Engineer: The target is coenzyme PQQ synthesis protein D from Verrucomicrobiota: MSSLPSPPVTTPRYRIRESVLHTRLETESVLLDLDSGRYFSLNSVGSRIWDRLAEGPRTIDDLLFEITKEYEVSPEQAEPDLLALLQELVRHKLLEPTDS

The starting binder is a nanobody, numbered sequentially rather than by an antibody scheme: QVQLQESGGGLVQAGGSLRLSCAASGHTFSDYAMGWFRQAPGKEREFVGAIRRDGGSTSYADSVKDRFTISRDNAKNTVYLEMNNLKPEDTAVYYCAAGLLGYIDYSDPENYAYWGQGTQVTVSS

Predicted starting complex, target first:
Amino acid sequence: MSSLPSPPVTTPRYRIRESVLHTRLETESVLLDLDSGRYFSLNSVGSRIWDRLAEGPRTIDDLLFEITKEYEVSPEQAEPDLLALLQELVRHKLLEPTDS
Amino acid sequence: QVQLQESGGGLVQAGGSLRLSCAASGHTFSDYAMGWFRQAPGKEREFVGAIRRDGGSTSYADSVKDRFTISRDNAKNTVYLEMNNLKPEDTAVYYCAAGLLGYIDYSDPENYAYWGQGTQVTVSS
Repeated sequence: MSSLPSPPVTTPRYRIRESVLHTRLETESVLLDLDSGRYFSLNSVGSRIWDRLAEGPRTIDDLLFEITKEYEVSPEQAEPDLLALLQELVRHKLLEPTDS
Repeated sequence: QVQLQESGGGLVQAGGSLRLSCAASGHTFSDYAMGWFRQAPGKEREFVGAIRRDGGSTSYADSVKDRFTISRDNAKNTVYLEMNNLKPEDTAVYYCAAGLLGYIDYSDPENYAYWGQGTQVTVSS
């Protein structure tokens, strides 16, 4: 039995930082980071992803499954953009990766 | 991953007009906020204008207000910058940028996740 050559990594989970409040305005989610006092908004797809994250920590694979189930996109098309969104949310200190 | 490609740059006489296009490709999310920035040689990158994804509200730098117009065609995943009454000081490389997050400060380049390679606009006197 052989395995594909791949790095041995744990897929990180992402969770919403405690300082971030969320509300819905029409078709957008609006985030307020209480630590920085900054506002952010998410488009409709980002709002759906945030809703899943609000239920608890998620891996990129968890979120990718939800996106491909709900939208007419392939995983290959969705994954780079989902990763970019998650990285932006981490960069702005709205999400944080977690070990568990 | 989103890829952005600007086009429509070139040489134009002062007082003339150009229309730049920025086509987004390789994406799964059609609703990006789009910004235009420019950079002249030896200067810092400068905000030109932005268009929000919902309903398309726009904002502009004071230096281009009333001369530049941003519009978008979501069916083509393309944003346009119509530049009228061009001046030599508008000479720069123009970059389009796409933001995954809606943001209050669309003039801040750090709020944009994707950037095009730029297109040169040269305005001769």

Where do they meet?

Analyst: The structures are modeled, so every contact and binding effect here is a prediction, not a measurement. The binder's CDR1 loop lies against target N43, V45 and D81. CDR3 covers a helical surface running from target D81 to H92 and reaches a strand at S41, while CDR2 sits near target E28 and L42.

Engineer: What does Y103W in CDR3 do?

Analyst: It makes a poorer predicted binder, so the starting design remains the incumbent, our best so far. Binder Y103 has no steady target contact, yet with tryptophan the nanobody cannot be placed reliably. The contacts do not explain why.

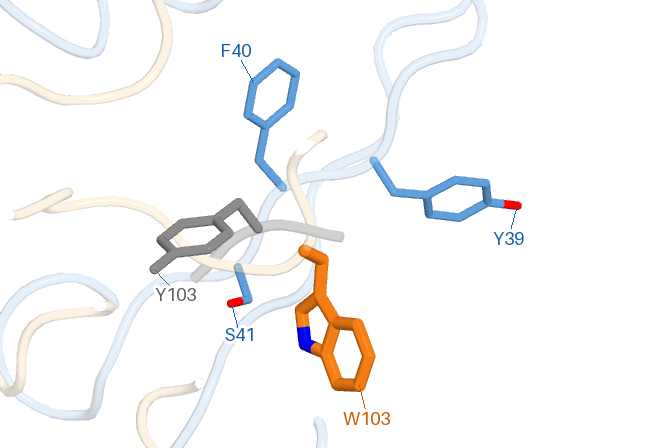
Y103W near target Y39, F40 and S41, with the old side chain gray, the new one orange and target residues blue. Here and below, any dashes link polar atoms that lie close in one sampled model; some don't hold up in repeat predictions, and the text doesn't count them.

Engineer: And F29W in CDR1?

Analyst: The calculation rates it about level with the incumbent, and it is not kept. Binder F29 rests against target V45 and D81. The larger tryptophan also reaches I49, A78, L82 and L85 and hydrogen-bonds to D81, but this wider reach brings no clear advantage.

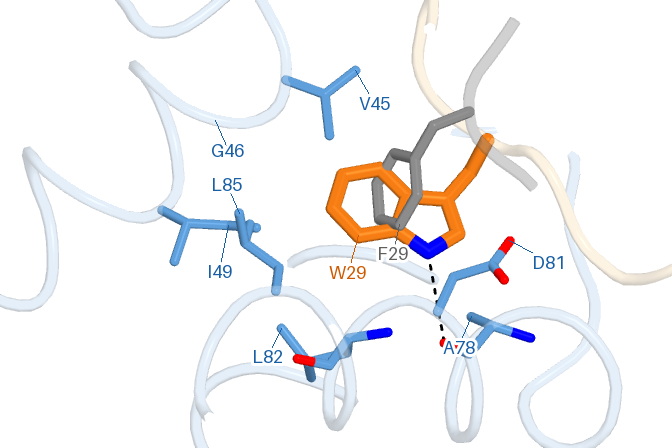
F29W with target V45, I49, A78, D81, L82 and L85.

Engineer: How does G102S in CDR3 fare?

Analyst: It underperforms in silico. Binder G102 makes a backbone-to-backbone hydrogen bond with target S41, whereas the serine variant has no dependable placement. Approaching that strand may require glycine's small size or backbone freedom.

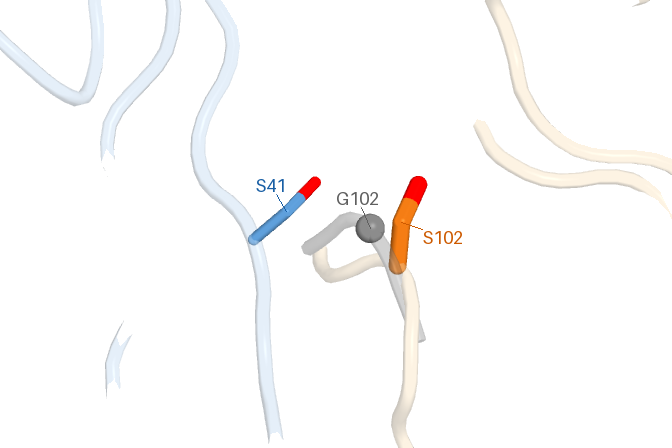
G102S beside target S41.

Engineer: What about L100K in the same loop?

Analyst: This variant is expected to be a weaker binder. Binder L100 lies on target A84 and L85, and with lysine the binding arrangement becomes uncertain. A charged side chain probably suits that nonpolar helix surface poorly.

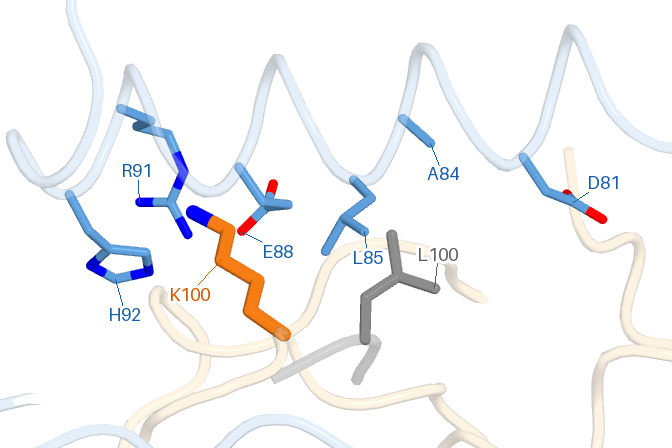
L100K, laid onto the earlier design's pose, near target A84, L85 and E88.

Engineer: Suppose CDR3 takes L101F/I104L/Y114M together.

Analyst: The calculation disfavors the combination. In the incumbent, binder L101 touches target L89 and H92, binder I104 has no stable partner, and binder Y114 meets target A84 and hydrogen-bonds to D81. The variant cannot be positioned with confidence. Losing the tyrosine hydroxyl may matter, but no substitution can be singled out.

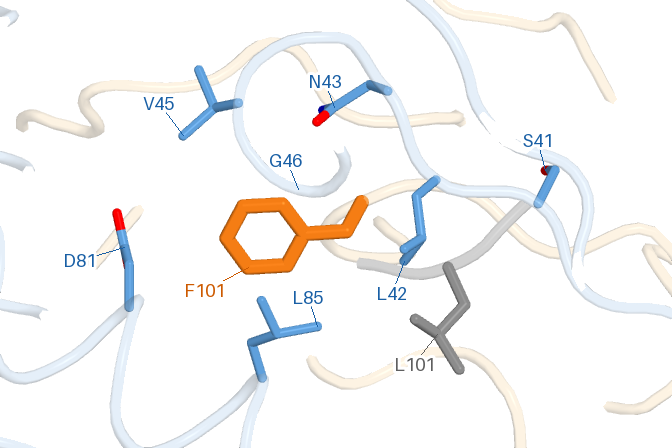
L101F with target S41, L42, N43, V45 and L85.

Engineer: What happens with S30F in CDR1?

Analyst: It is a far better predicted binder and becomes the incumbent. Binder S30 has no lasting contact, but phenylalanine settles among target V45, G46, I49, I67, D81, L82 and L85, with a backbone hydrogen bond to N43. Neighboring binder F29 also gains target Y71 and V73 and a backbone bond to N43. The ring likely anchors the loop by filling a largely hydrophobic pocket between helices.

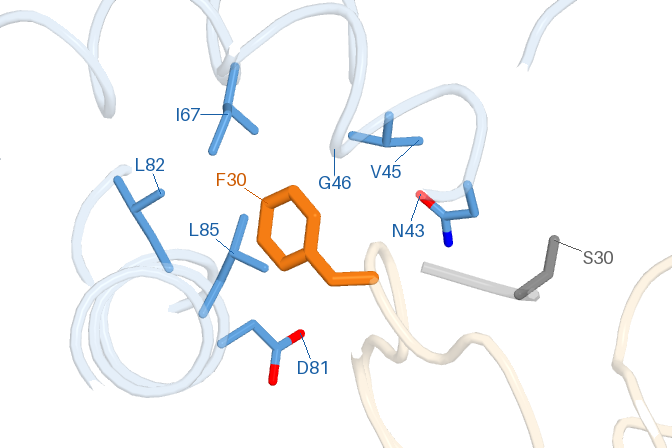
S30F, with the old binder laid onto the new pose, among target V45, I67, D81, L82 and L85.

Engineer: How does Y32E, further along CDR1, compare?

Analyst: It roughly ties in silico, so tyrosine stays. Binder Y32 lies across target E28, S41, L42 and N43, hydrogen-bonding to E28 and S41. Glutamate keeps the S41 bond and adds one to the N43 backbone, perhaps offsetting the lost packing and its like charge near E28.

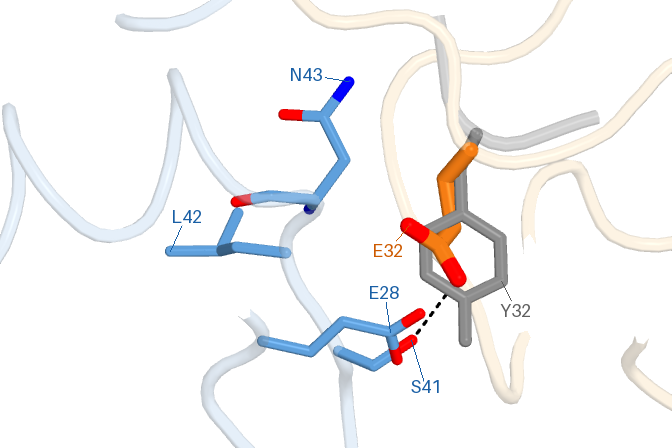
Y32E with target E28, S41, L42 and N43.

Engineer: And L101I/Y103M/N111D in CDR3?

Analyst: That set underperforms the incumbent in silico. Binder residue 101 shifts from target H92 to F40, L42 and L89. Methionine 103 keeps target F40 but exchanges Y39 and S41 for H92, and residue 111 trades a hydrogen bond with target R91 for a salt bridge with R38. Binder Y32 and I104 also lose strand contacts. A looser fit along the strand could be responsible, though the individual effects are unresolved.

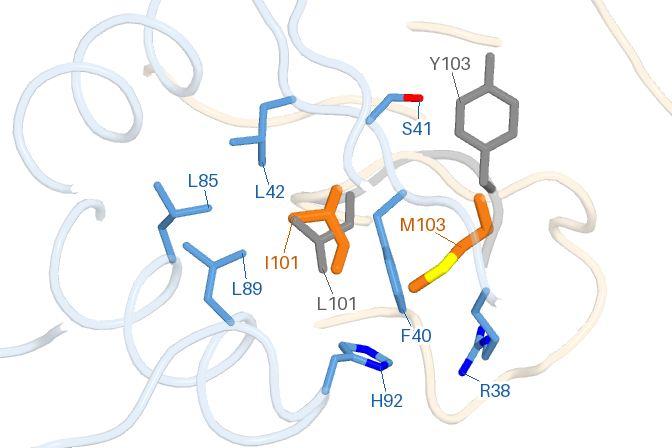
L101I/Y103M with target F40, S41, L42, L89 and H92.

Engineer: What does F30S/L101I/N111D give?

Analyst: A far poorer predicted binder. Binder S30 retains the backbone bond to target N43 but vacates the pocket. Isoleucine 101 again meets target F40, L42 and L89, while aspartate 111 only grazes R38, R91 and H92. Given the effect of S30F alone, removing that ring is probably the main cost.

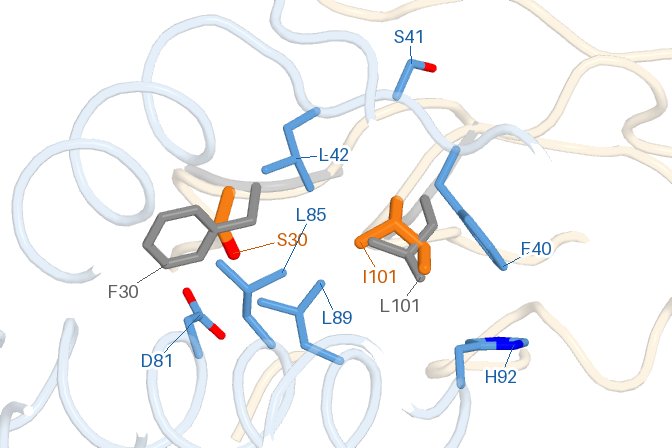
F30S/L101I with target F40, L42, D81, L85 and L89.

Engineer: What about F29G in CDR1?

Analyst: It is strongly disfavored by the calculation. Binder F29 covers target V45, Y71, V73, A78 and D81 and makes a backbone bond to N43, whereas glycine merely brushes Y71. Binder H27 also loses target V73, and binder F30 loses target G46 and L85. In this sequence, the ring at 29 appears to support its neighbors' packing too.

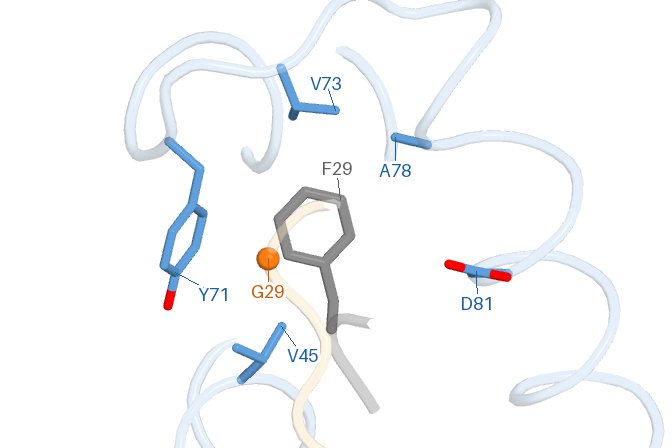
F29G with target V45, Y71, V73, A78 and D81.

Engineer: How does Y103P in CDR3 turn out?

Analyst: Predicted binding is essentially unchanged, and the incumbent stays. Binder Y103 now lies along target Y39, F40 and S41, while proline hardly reaches Y39. Gains elsewhere, including binder F29 against target I67 and binder L100 against target E88, may compensate. An aromatic ring at 103 seems dispensable here.

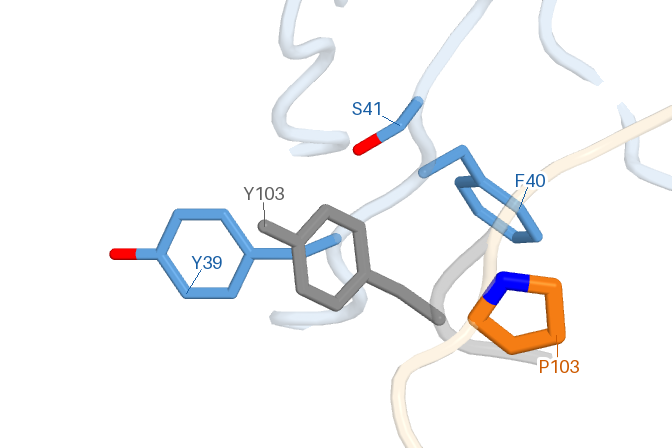
Y103P beside target Y39, F40 and S41.

Engineer: And Y32G in CDR1?

Analyst: The variant is expected to bind more weakly. Glycine gives up the tyrosine's contacts with target E28, S41, L42 and N43. Since glutamate is tolerated, the position may need a side chain that reaches and hydrogen-bonds to this surface, aromatic or not.

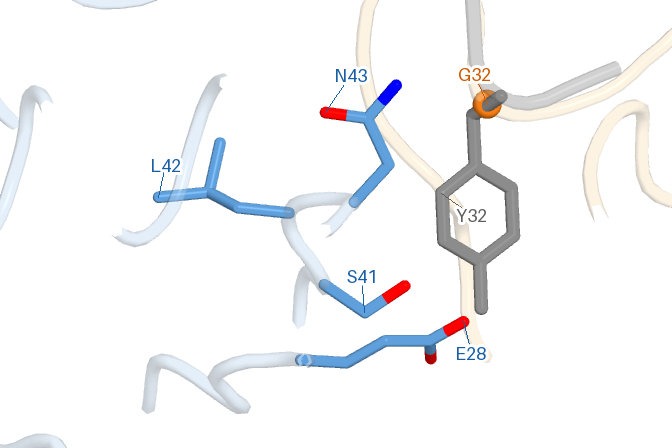
Y32G with target E28, S41, L42 and N43.

Engineer: What comes of F29G/D31T/N111D?

Analyst: It outperforms the incumbent in silico and replaces it. Binder residues 29 and 31 both keep backbone bonds to target N43, although the packing of the F29 ring is gone. Binder D111 turns the hydrogen bond with target R91 into a salt bridge. Binder Y103 gains target H92 as binder L101 loses it, and binder I104 picks up target Y39.

The charge pair may help, but N111D also appears in disfavored variants, and D31T is never seen alone. With F29G so costly by itself, the gain can only be assigned to the combination.

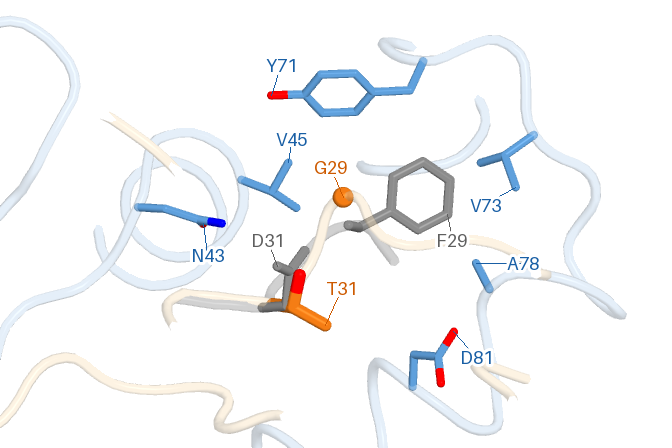
F29G/D31T with target N43, V45, Y71, V73 and D81.

Engineer: How about G29F/F30S/T31I in CDR1?

Analyst: The calculation disfavors it heavily. Restored binder F29 touches target V45, A78 and D81, but serine 30 gives up the pocket, including target I49, L82 and L85. Isoleucine 31 keeps the backbone bond to target N43. The binder also loses its D111 salt bridge and Y114 hydrogen bond. A ring at 29 apparently cannot stand in for one at 30.

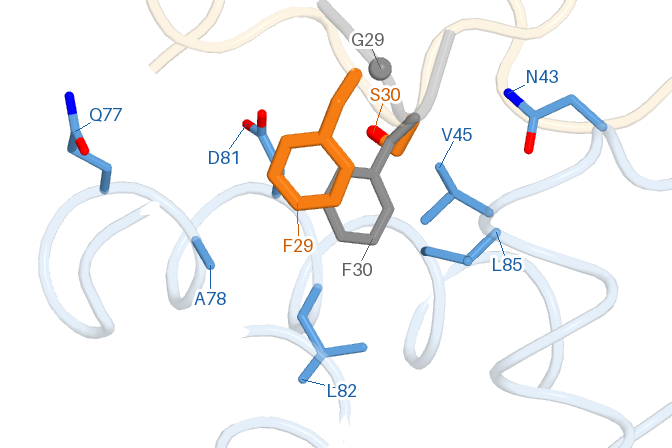
G29F/F30S with target N43, V45, A78, D81, L82 and L85.

Engineer: What does D111Y in CDR3 do?

Analyst: It is expected to make a much weaker binder. Tyrosine contacts target R38 and H92 and hydrogen-bonds to R38, but the salt bridge to R91 disappears. Binder Q1, H27 and I104 lose contacts too. Despite some new packing elsewhere, this suggests that a small, negatively charged side chain suits the arginine-bearing edge better than a bulky neutral one.

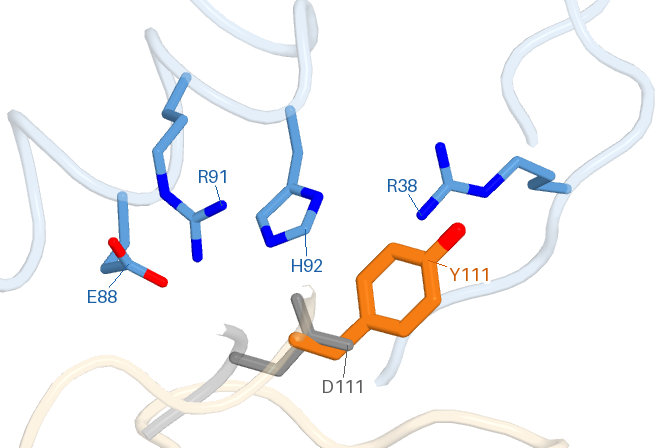
D111Y with target R38, E88, R91 and H92.

Engineer: And L100P in the same loop?

Analyst: It underperforms by a wide margin in silico. Proline keeps target L85 but exchanges A84 for E88, and binder F30 loses its own contact with target L85. Proline's shorter reach and constrained backbone may disturb the way CDR3 and CDR1 meet over this helix.

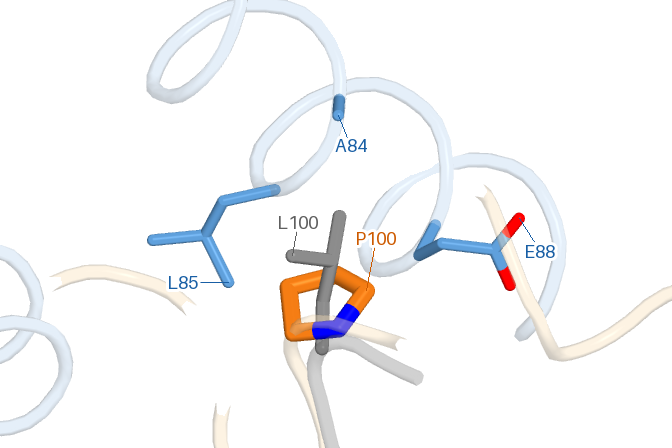
L100P against target A84, L85 and E88.

Engineer: How does H27Y in CDR1 fare?

Analyst: The calculation favors it, making this variant the incumbent. Binder H27 touches target V73, and tyrosine keeps that contact while extending to A78. The larger ring plausibly covers this nonpolar patch more fully.

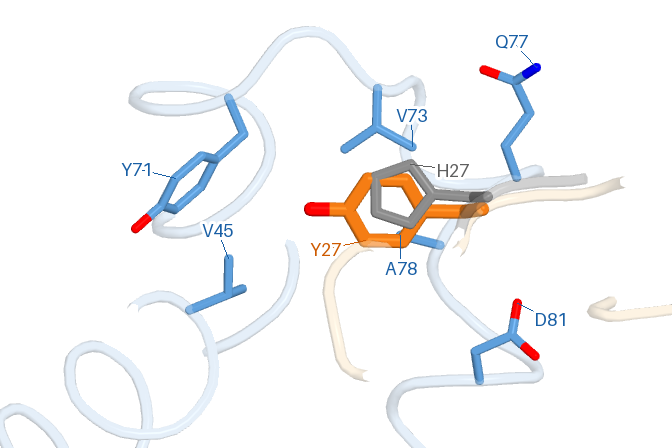
H27Y near target Y71, V73, Q77 and A78.

Engineer: What about Y27K/Y32R/G102H, across CDR1 and CDR3?

Analyst: That is a far poorer predicted binder, with no trustworthy placement on the target. It replaces the rings lying on target V73 and A78 and around E28 with flexible, positively charged chains, and adds bulk where binder G102 bonds to target S41. Any of these could contribute, and G102S already suggests little tolerance at 102.

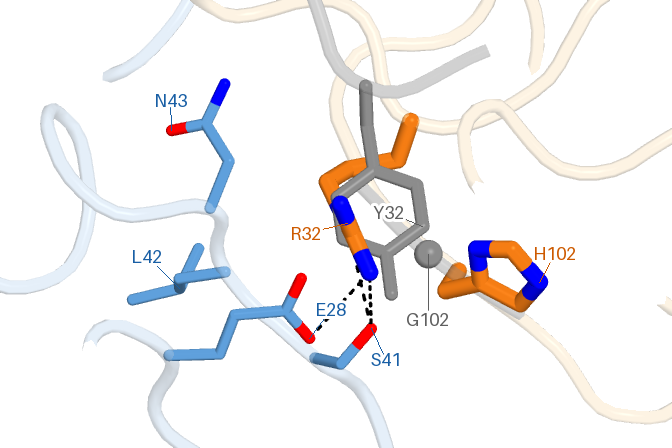
Y32R/G102H with target E28, S41, L42 and N43.

Engineer: Which design comes out best overall?

Analyst: The one carrying H27Y/F29G/S30F/D31T/N111D. It is a far better predicted binder than the start, with a confidently modeled interface.

Its sequence is: QVQLQESGGGLVQAGGSLRLSCAASGYTGFTYAMGWFRQAPGKEREFVGAIRRDGGSTSYADSVKDRFTISRDNAKNTVYLEMNNLKPEDTAVYYCAAGLLGYIDYSDPEDYAYWGQGTQVTVSS

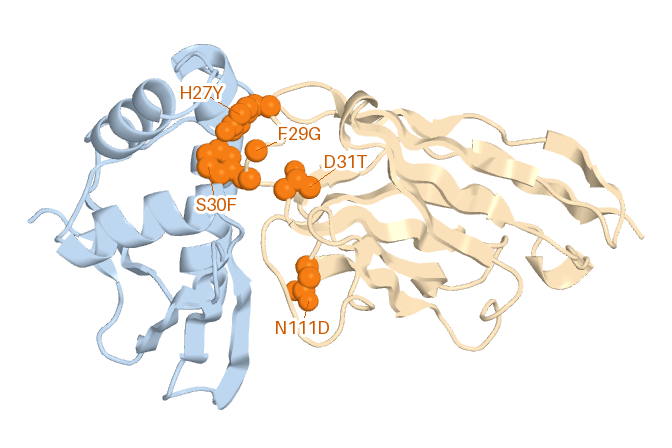
The whole final complex, with the target pale blue, the binder pale orange and side chains that differ from the start as orange spheres.

Engineer: So what does this target want from a binder?

Analyst: Above all, the predictions favor a large hydrophobic side chain at binder position 30, here phenylalanine, in the pocket lined by target V45, I67, L82 and L85. Around it, they favor tyrosine at 27 over target V73 and A78, a hydrogen-bonding side chain at 32, and CDR1 backbone bonds to target N43. In CDR3, they favor leucine at 100 on target A84 and L85, glycine at 102 against target S41 and, in the final context, aspartate at 111 facing target R91. Binder Y114 keeps its bond to target D81, though its contribution is never isolated.

They argue against serine at binder position 30 or 102, glycine at 32, lysine or proline at 100, tryptophan at 103 and tyrosine at 111. Glycine at 29 is favored only alongside D31T/N111D, so a substitution has to be judged in the sequence that carries it.